# Designing a minibinder for a DUF1840 domain-containing protein

Target, a DUF1840 domain-containing protein: MLVTFKCKACGNVLMFGDVARQMLSMMGHCENIPGALEAEEVPDALANLKAAAQKIHQDEQAMKNQGDNQQPETEVDDVGSLDYEPVVSLHTRATPLIEMLEIAARENCYVMWQEG

Starting binder: MSRAEAERLIRKYEREGVRMARRQGKSPEKFRRRVEANRDMLLAPGISEALRRAMIMHILARQ

The two are predicted to dock like this:
Amino acid sequence: MLVTFKCKACGNVLMFGDVARQMLSMMGHCENIPGALEAEEVPDALANLKAAAQKIHQDEQAMKNQGDNQQPETEVDDVGSLDYEPVVSLHTRATPLIEMLEIAARENCYVMWQEG
Amino acid sequence: MSRAEAERLIRKYEREGVRMARRQGKSPEKFRRRVEANRDMLLAPGISEALRRAMIMHILARQ
Repeated sequence: MLVTFKCKACGNVLMFGDVARQMLSMMGHCENIPGALEAEEVPDALANLKAAAQKIHQDEQAMKNQGDNQQPETEVDDVGSLDYEPVVSLHTRATPLIEMLEIAARENCYVMWQEG
Repeated sequence: MSRAEAERLIRKYEREGVRMARRQGKSPEKFRRRVEANRDMLLAPGISEALRRAMIMHILARQ
């Protein structure tokens, strides 16, 4: 499922539905698609998304440092498992939406999303 | 979809939201004012009927 985030002040942001739901959760929003943020909600959603993305980035750095500290491969932190890692982190995937929310906050615009 | 059709759908979902507001003990008058205040969002080009309904229900939920 492909989800499009839209804001009249900038270009669209596209992502797969599972990633989109993760972004909505990180924003402090319910994961329903379709949905919207009123303009007054945008600053809090932006702050939540930035904080969550930074937390994930820090956790990924900590796990990388632990791995470098000779954890056995068979036992390495397969807890909750980030098996989809190694291509692109959620921190990196959040960047285009963070940029959209920054513009929307500055322009006092709503943001919306829907499948397609 | 024409603007007139979009406005008709907004009124349809607004009436549904009013019934829900009454069941939940929320002010229907305040809800109607907030729907009107979000008219530009609700009439945005390229949005689906499902998104219009979701926007209106979100307005109610935030009340």

The structures and binding effects described here, however plausible, are computed rather than measured.

## Mutant 1

Q: Could D40→R/I59→T in the binder boost its affinity for the target?

A: No, it is predicted to reduce binding. Position 40 in helix 2 reverses charge, and position 59 in helix 3 becomes smaller and more polar. Neither this mutant nor the starting binder docks reliably, so contacts cannot explain the loss. The starting binder remains the working design.

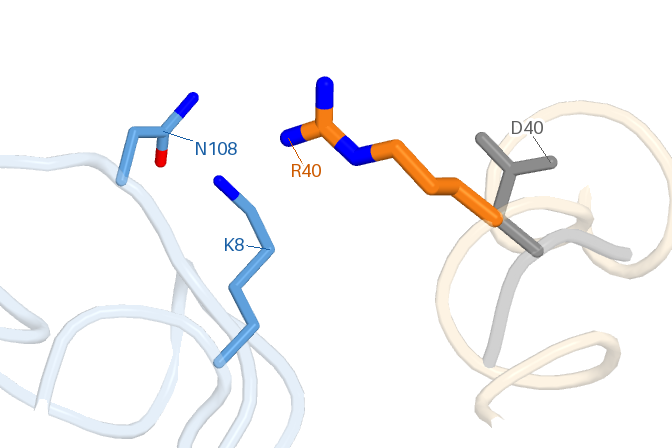
Binder D40→R near target K8 and N108, with the old side chain gray, the new one orange and target residues blue. Each close-up shows one of several predicted models, with close polar atoms joined by dashes; the description keeps to bonds found in a majority of the models.

## Mutant 2

Q: Does D40→Y weaken or strengthen the binder's grip?

A: It weakens the predicted grip. An aromatic ring replaces the acid in helix 2, and the binder's placement stays uncertain.

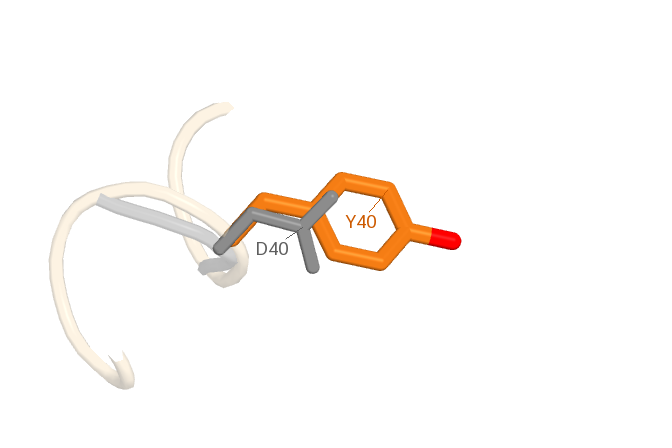
Binder D40→Y, with no target residue close enough to show.

## Mutant 3

Q: True or false: with M41→F, the binder no longer binds as well as the working design.

A: True, it is predicted to bind less well. A flexible helix 2 side chain becomes a rigid ring, again without a dependable complex to interpret.

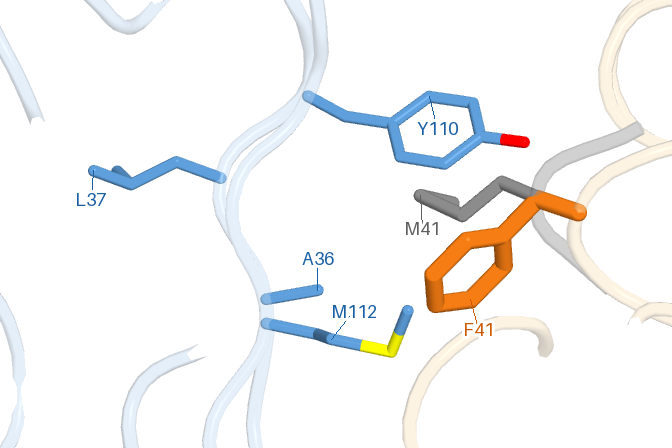
Binder M41→F near target A36, L37, Y110 and M112.

## Mutant 4

Q: Could I47→Y raise the binder's affinity?

A: No, predicted binding falls. Tyrosine adds bulk to the loop between helices 2 and 3, but how the binder meets the target remains unresolved.

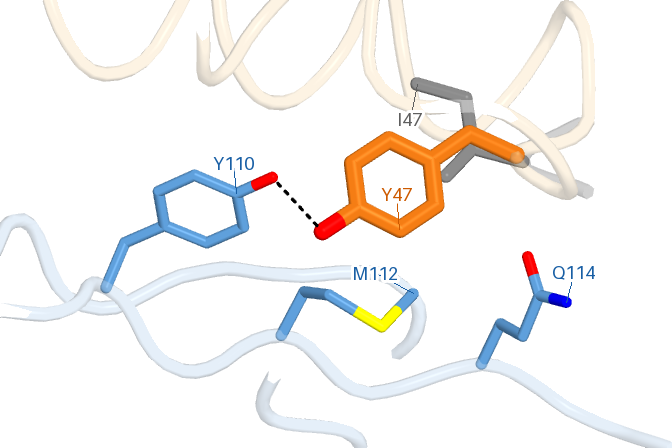
Binder I47→Y beside target Y110, M112 and Q114.

## Mutant 5

Q: Does L51→A loosen or tighten the binder's hold?

A: It tightens the predicted hold. The binder now adopts a well-defined position, with A51 in helix 3 resting against target P34 and Q114. The smaller side chain probably lets the helix settle where leucine crowds it. L51→A enters the working design.

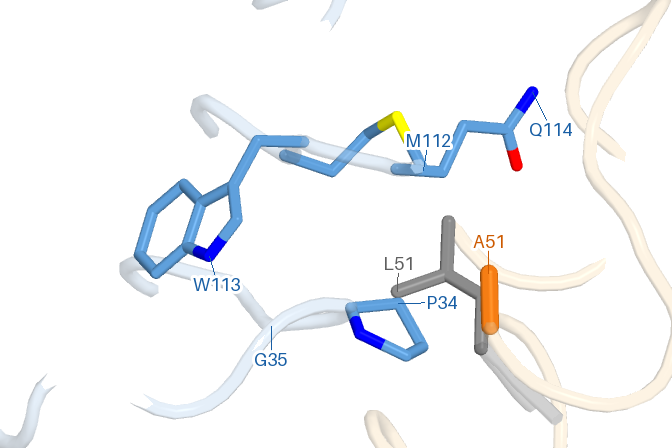
Binder L51→A among target P34, G35, M112, W113 and Q114.

## Mutant 6

Q: True or false: D40→M/I47→T leaves the binder with less affinity than the working design.

A: True, predicted affinity drops. Beforehand, binder D40 grazes target K8 and Y110, and binder I47 lies against target M112; afterward, docking is uncertain. Losing either the charge near lysine or the hydrophobic contact with methionine could be responsible.

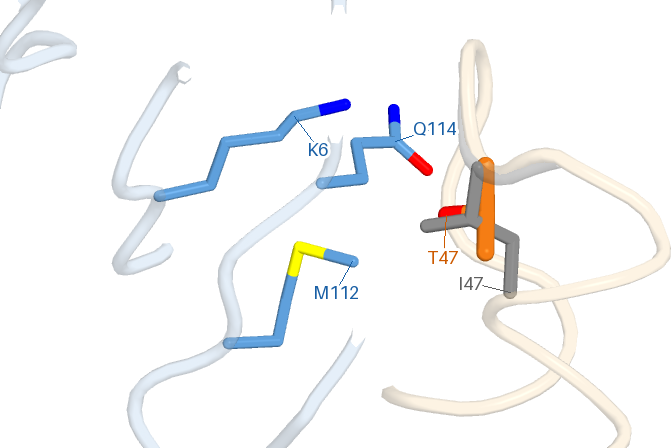
Binder I47→T near target K6, M112 and Q114.

## Mutant 7

Q: Could P45→D/R53→K boost the binder's affinity?

A: No, binding is expected to stay about level. Binder loop residue 45 only brushes target K6 as either proline or aspartate, and residue 53 in helix 3 makes no lasting contact in either form. Neither substitution is kept.

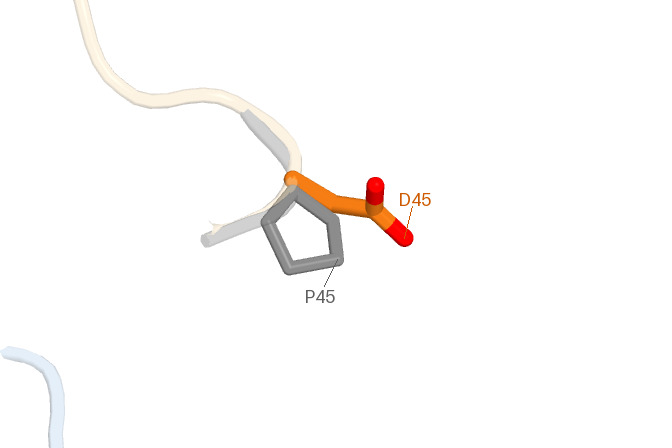
Binder P45→D, with no target residue near enough to draw.

## Mutant 8

Q: Does R62→Y weaken or strengthen the binder's grip?

A: It weakens the modelled grip. Binder R62, in helix 3, lies against target E38 and E41 and forms salt bridges with both. Neutral tyrosine cannot replace those bridges, which may be why the mutant has no clear placement.

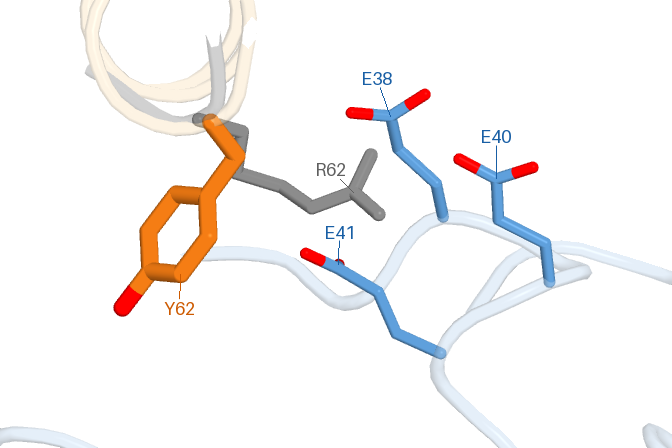
Binder R62→Y near target E38, E40 and E41.

## Mutant 9

Q: True or false: with R62→N, the binder holds the target less well than the working design does.

A: True, according to the prediction. Asparagine can form hydrogen bonds, but it lacks the reach and charge that suit arginine to target E38 and E41. Docking becomes unreliable.

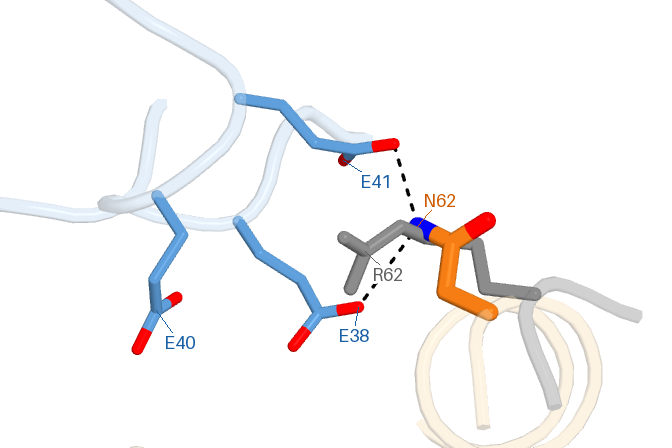
Binder R62→N beside target E38, E40 and E41.

## Mutant 10

Q: Could A50→L/R62→A improve the binder's affinity?

A: No, computed binding declines, and the complex becomes ill-defined. Binder A50 in helix 3 lightly touches target P34, where leucine might crowd, while alanine at 62 removes the salt bridges. The two effects cannot be separated here.

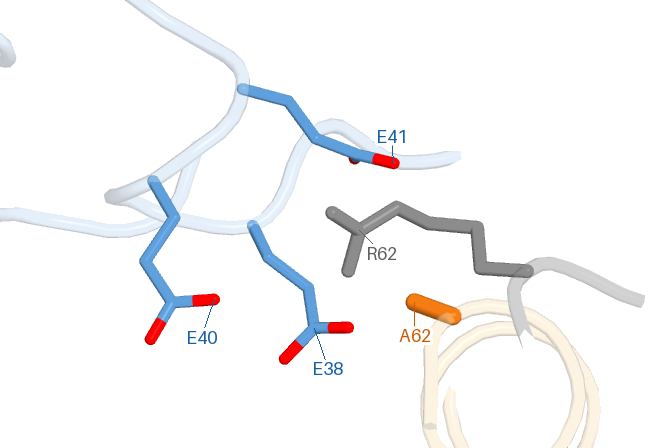
Binder R62→A with target E38, E40 and E41.

## Mutant 11

Q: Does A54→E loosen or tighten the binder's hold?

A: It loosens the predicted hold. Binder A54 in helix 3 sits against target P34, whereas the mutant finds no settled position. A larger, charged side chain probably fits poorly against the nonpolar proline ring.

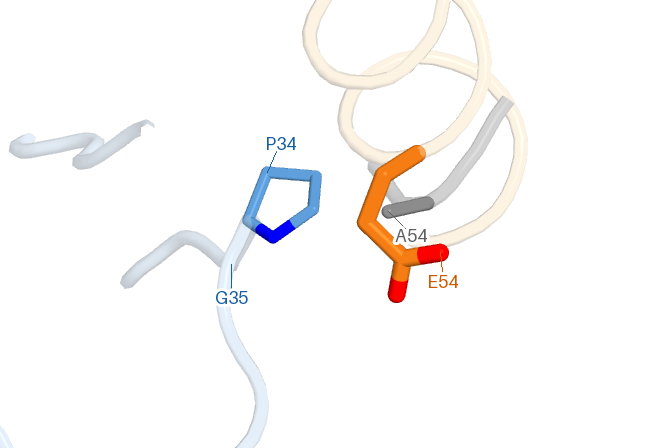
Binder A54→E beside target P34 and G35.

## Mutant 12

Q: True or false: with R62→V, the binder no longer matches the working design's affinity.

A: True, weaker binding is predicted. Short, nonpolar valine offers target E38 and E41 no charge partner, a likely reason the docking turns uncertain.

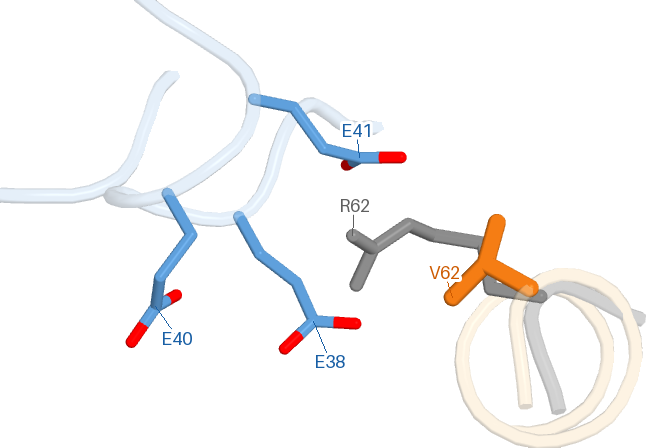
Binder R62→V near target E38, E40 and E41.

## Mutant 13

Q: Could R62→K boost the binder's affinity?

A: No, it is expected to reduce binding. Lysine keeps the positive charge, yet the mutant still fails to dock reliably. This suggests that bridging target E38 and E41 takes arginine's longer reach or its broad, hydrogen-bonding guanidinium group.

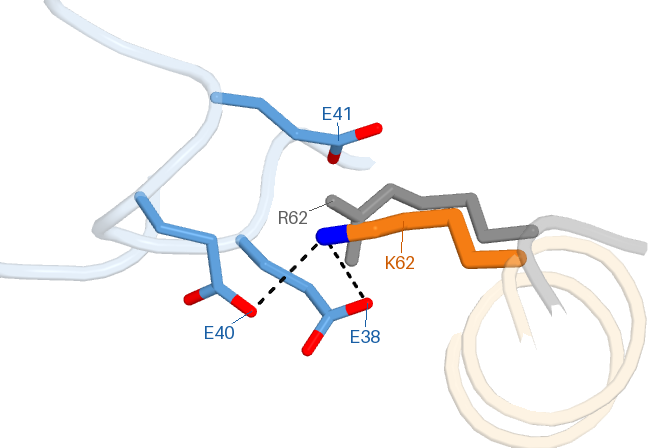
Binder R62→K alongside target E38, E40 and E41.

## Mutant 14

Q: Does M41→F/G46→D weaken or strengthen the binder's grip?

A: It weakens the predicted grip. In the working design, M41 rests on target Y110, and the loop's G46 makes a backbone hydrogen bond to target Q114. The mutant's placement is unclear. Phenylalanine may fit poorly, consistent with mutant 3, and aspartate may strain a loop shape that glycine allows.

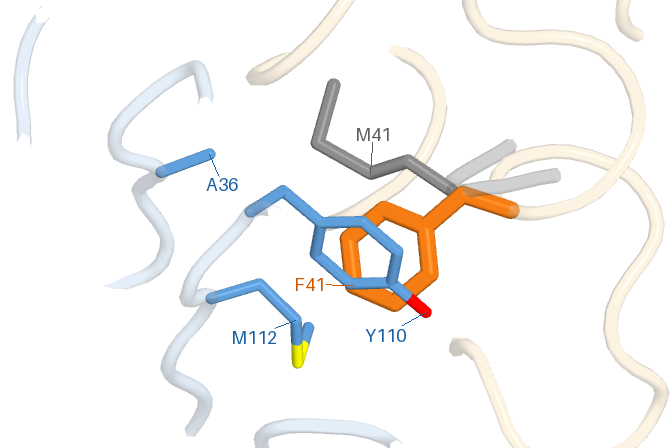
Binder M41→F, overlaid on the working design's pose, near target A36, Y110 and M112.

## Mutant 15

Q: True or false: with A44→E/R52→I, the binder no longer binds as well as the working design.

A: False; it is predicted to bind far better. In the binder's loop, A44 only skims target Y110, but E44 reaches target K6, Y110 and M112 and hydrogen-bonds to Y110. Binder M41 also gains contact with target A36, while binder A51 loses target Q114.

Residue 52 in helix 3 has no persistent target contact before or after. Glutamate's length and hydrogen bonding therefore seem the likelier cause, although neither substitution is tested alone. Both join the working design.

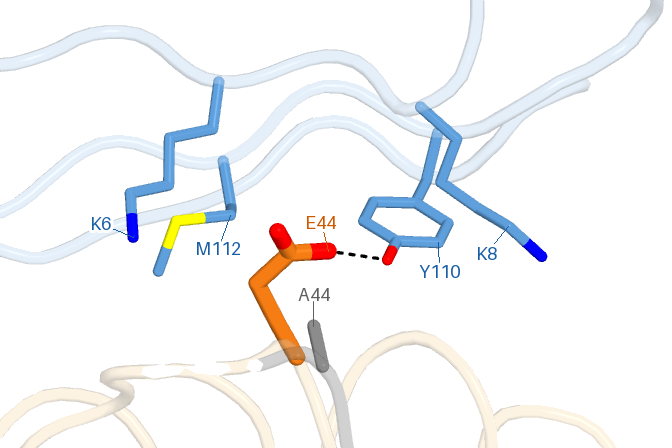
Binder A44→E among target K6, K8, Y110 and M112.

## Mutant 16

Q: Could A51→L raise the binder's affinity?

A: No, predicted binding falls sharply. Binder A51 contacts target P34, and leucine adds target G35 and M112. However, the binder's loop loses E44's packing and P45's backbone hydrogen bond with target K6, along with I47's packing against target M112. The bulkier residue appears to wedge the loop away, so extra local contact costs contact elsewhere.

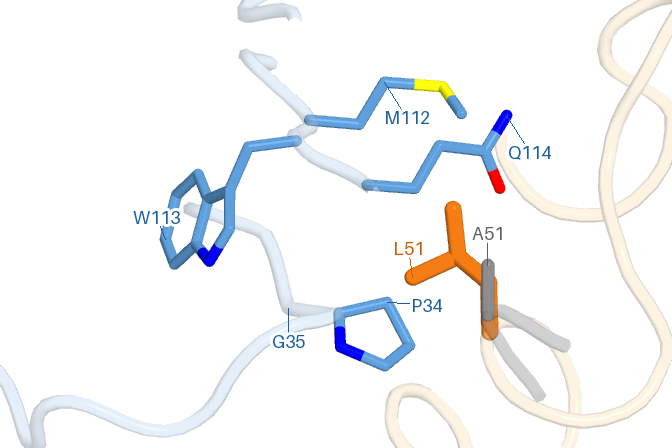
Binder A51→L among target P34, G35, M112, W113 and Q114.

## Mutant 17

Q: Does A51→M loosen or tighten the binder's hold?

A: It greatly loosens the predicted hold. Alanine's fit against target P34 gives way to uncertain docking. Even flexible methionine seems too large, in keeping with mutants 5 and 16.

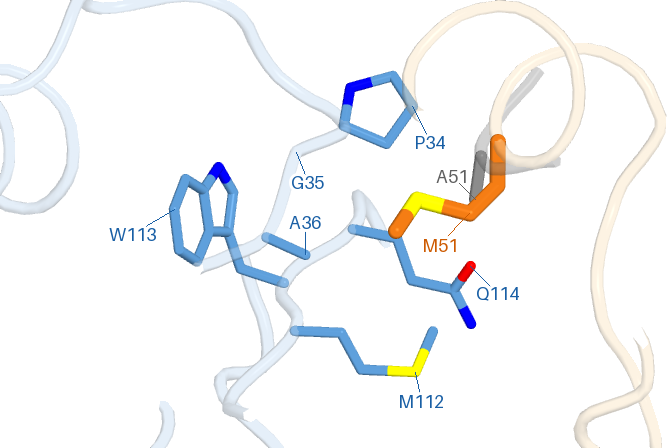
Binder A51→M near target P34, G35, A36, M112, W113 and Q114.

## Mutant 18

Q: True or false: M55→A leaves the binder with less affinity than the working design.

A: False; predicted binding is much stronger. Binder M55 in helix 3 presses against target A36 and M112, while alanine just grazes A36. In exchange, binder D40, A51 and I59 gain packing against target K8, Q114 and E38, respectively, though binder R62 loses a salt bridge to target E40. Removing bulk probably lets the wider surfaces fit together better. The substitution is kept.

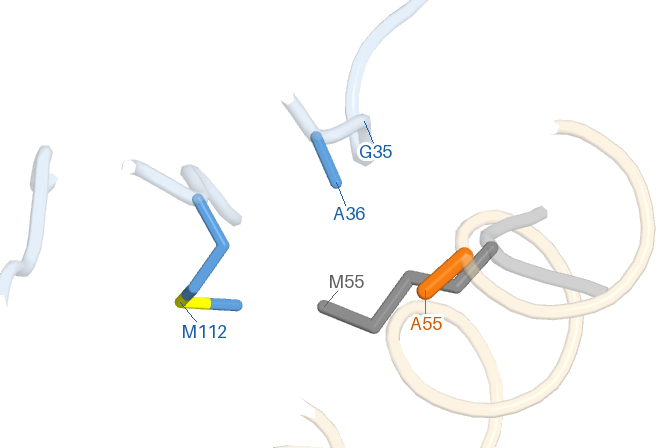
Binder M55→A beside target G35, A36 and M112.

## What this target wants from a binder

The best design carries A44→E/L51→A/R52→I/M55→A. Its interface is modelled with confidence, and it is predicted to bind far better than the starting binder.

Final binder: MSRAEAERLIRKYEREGVRMARRQGKSPEKFRRRVEANRDMLLEPGISEAAIRAAIMHILARQ

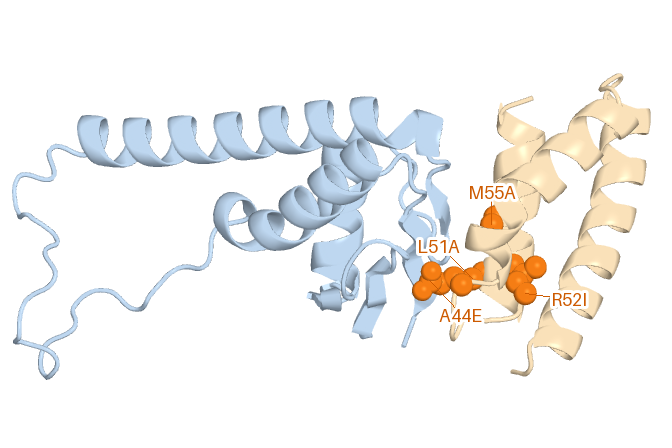
The final complex, with the target pale blue, the binder pale orange and side chains that differ from the start as orange spheres.

The predictions favor small side chains where helix 3 crosses target P34 to A36, with alanine at binder positions 50, 51, 54 and 55. The evidence is strongest at 51 and 55. They also favor arginine at 62, facing target E38 and E41. Binder R34, N38 and H58 add polar contacts to that acidic patch, though none is varied.

In the binder's loop, the favored design has E44 hydrogen-bonding to target Y110, hydrophobic I47 against target M112, and G46 and S48 hydrogen-bonding to target Q114. In helix 2, acidic D40 pairs with target K8, and flexible M41 covers target A36 and Y110.

The predictions argue against bulk at binder positions 51 and 55, glutamate at 54, phenylalanine at 41, and replacing R62, even with lysine.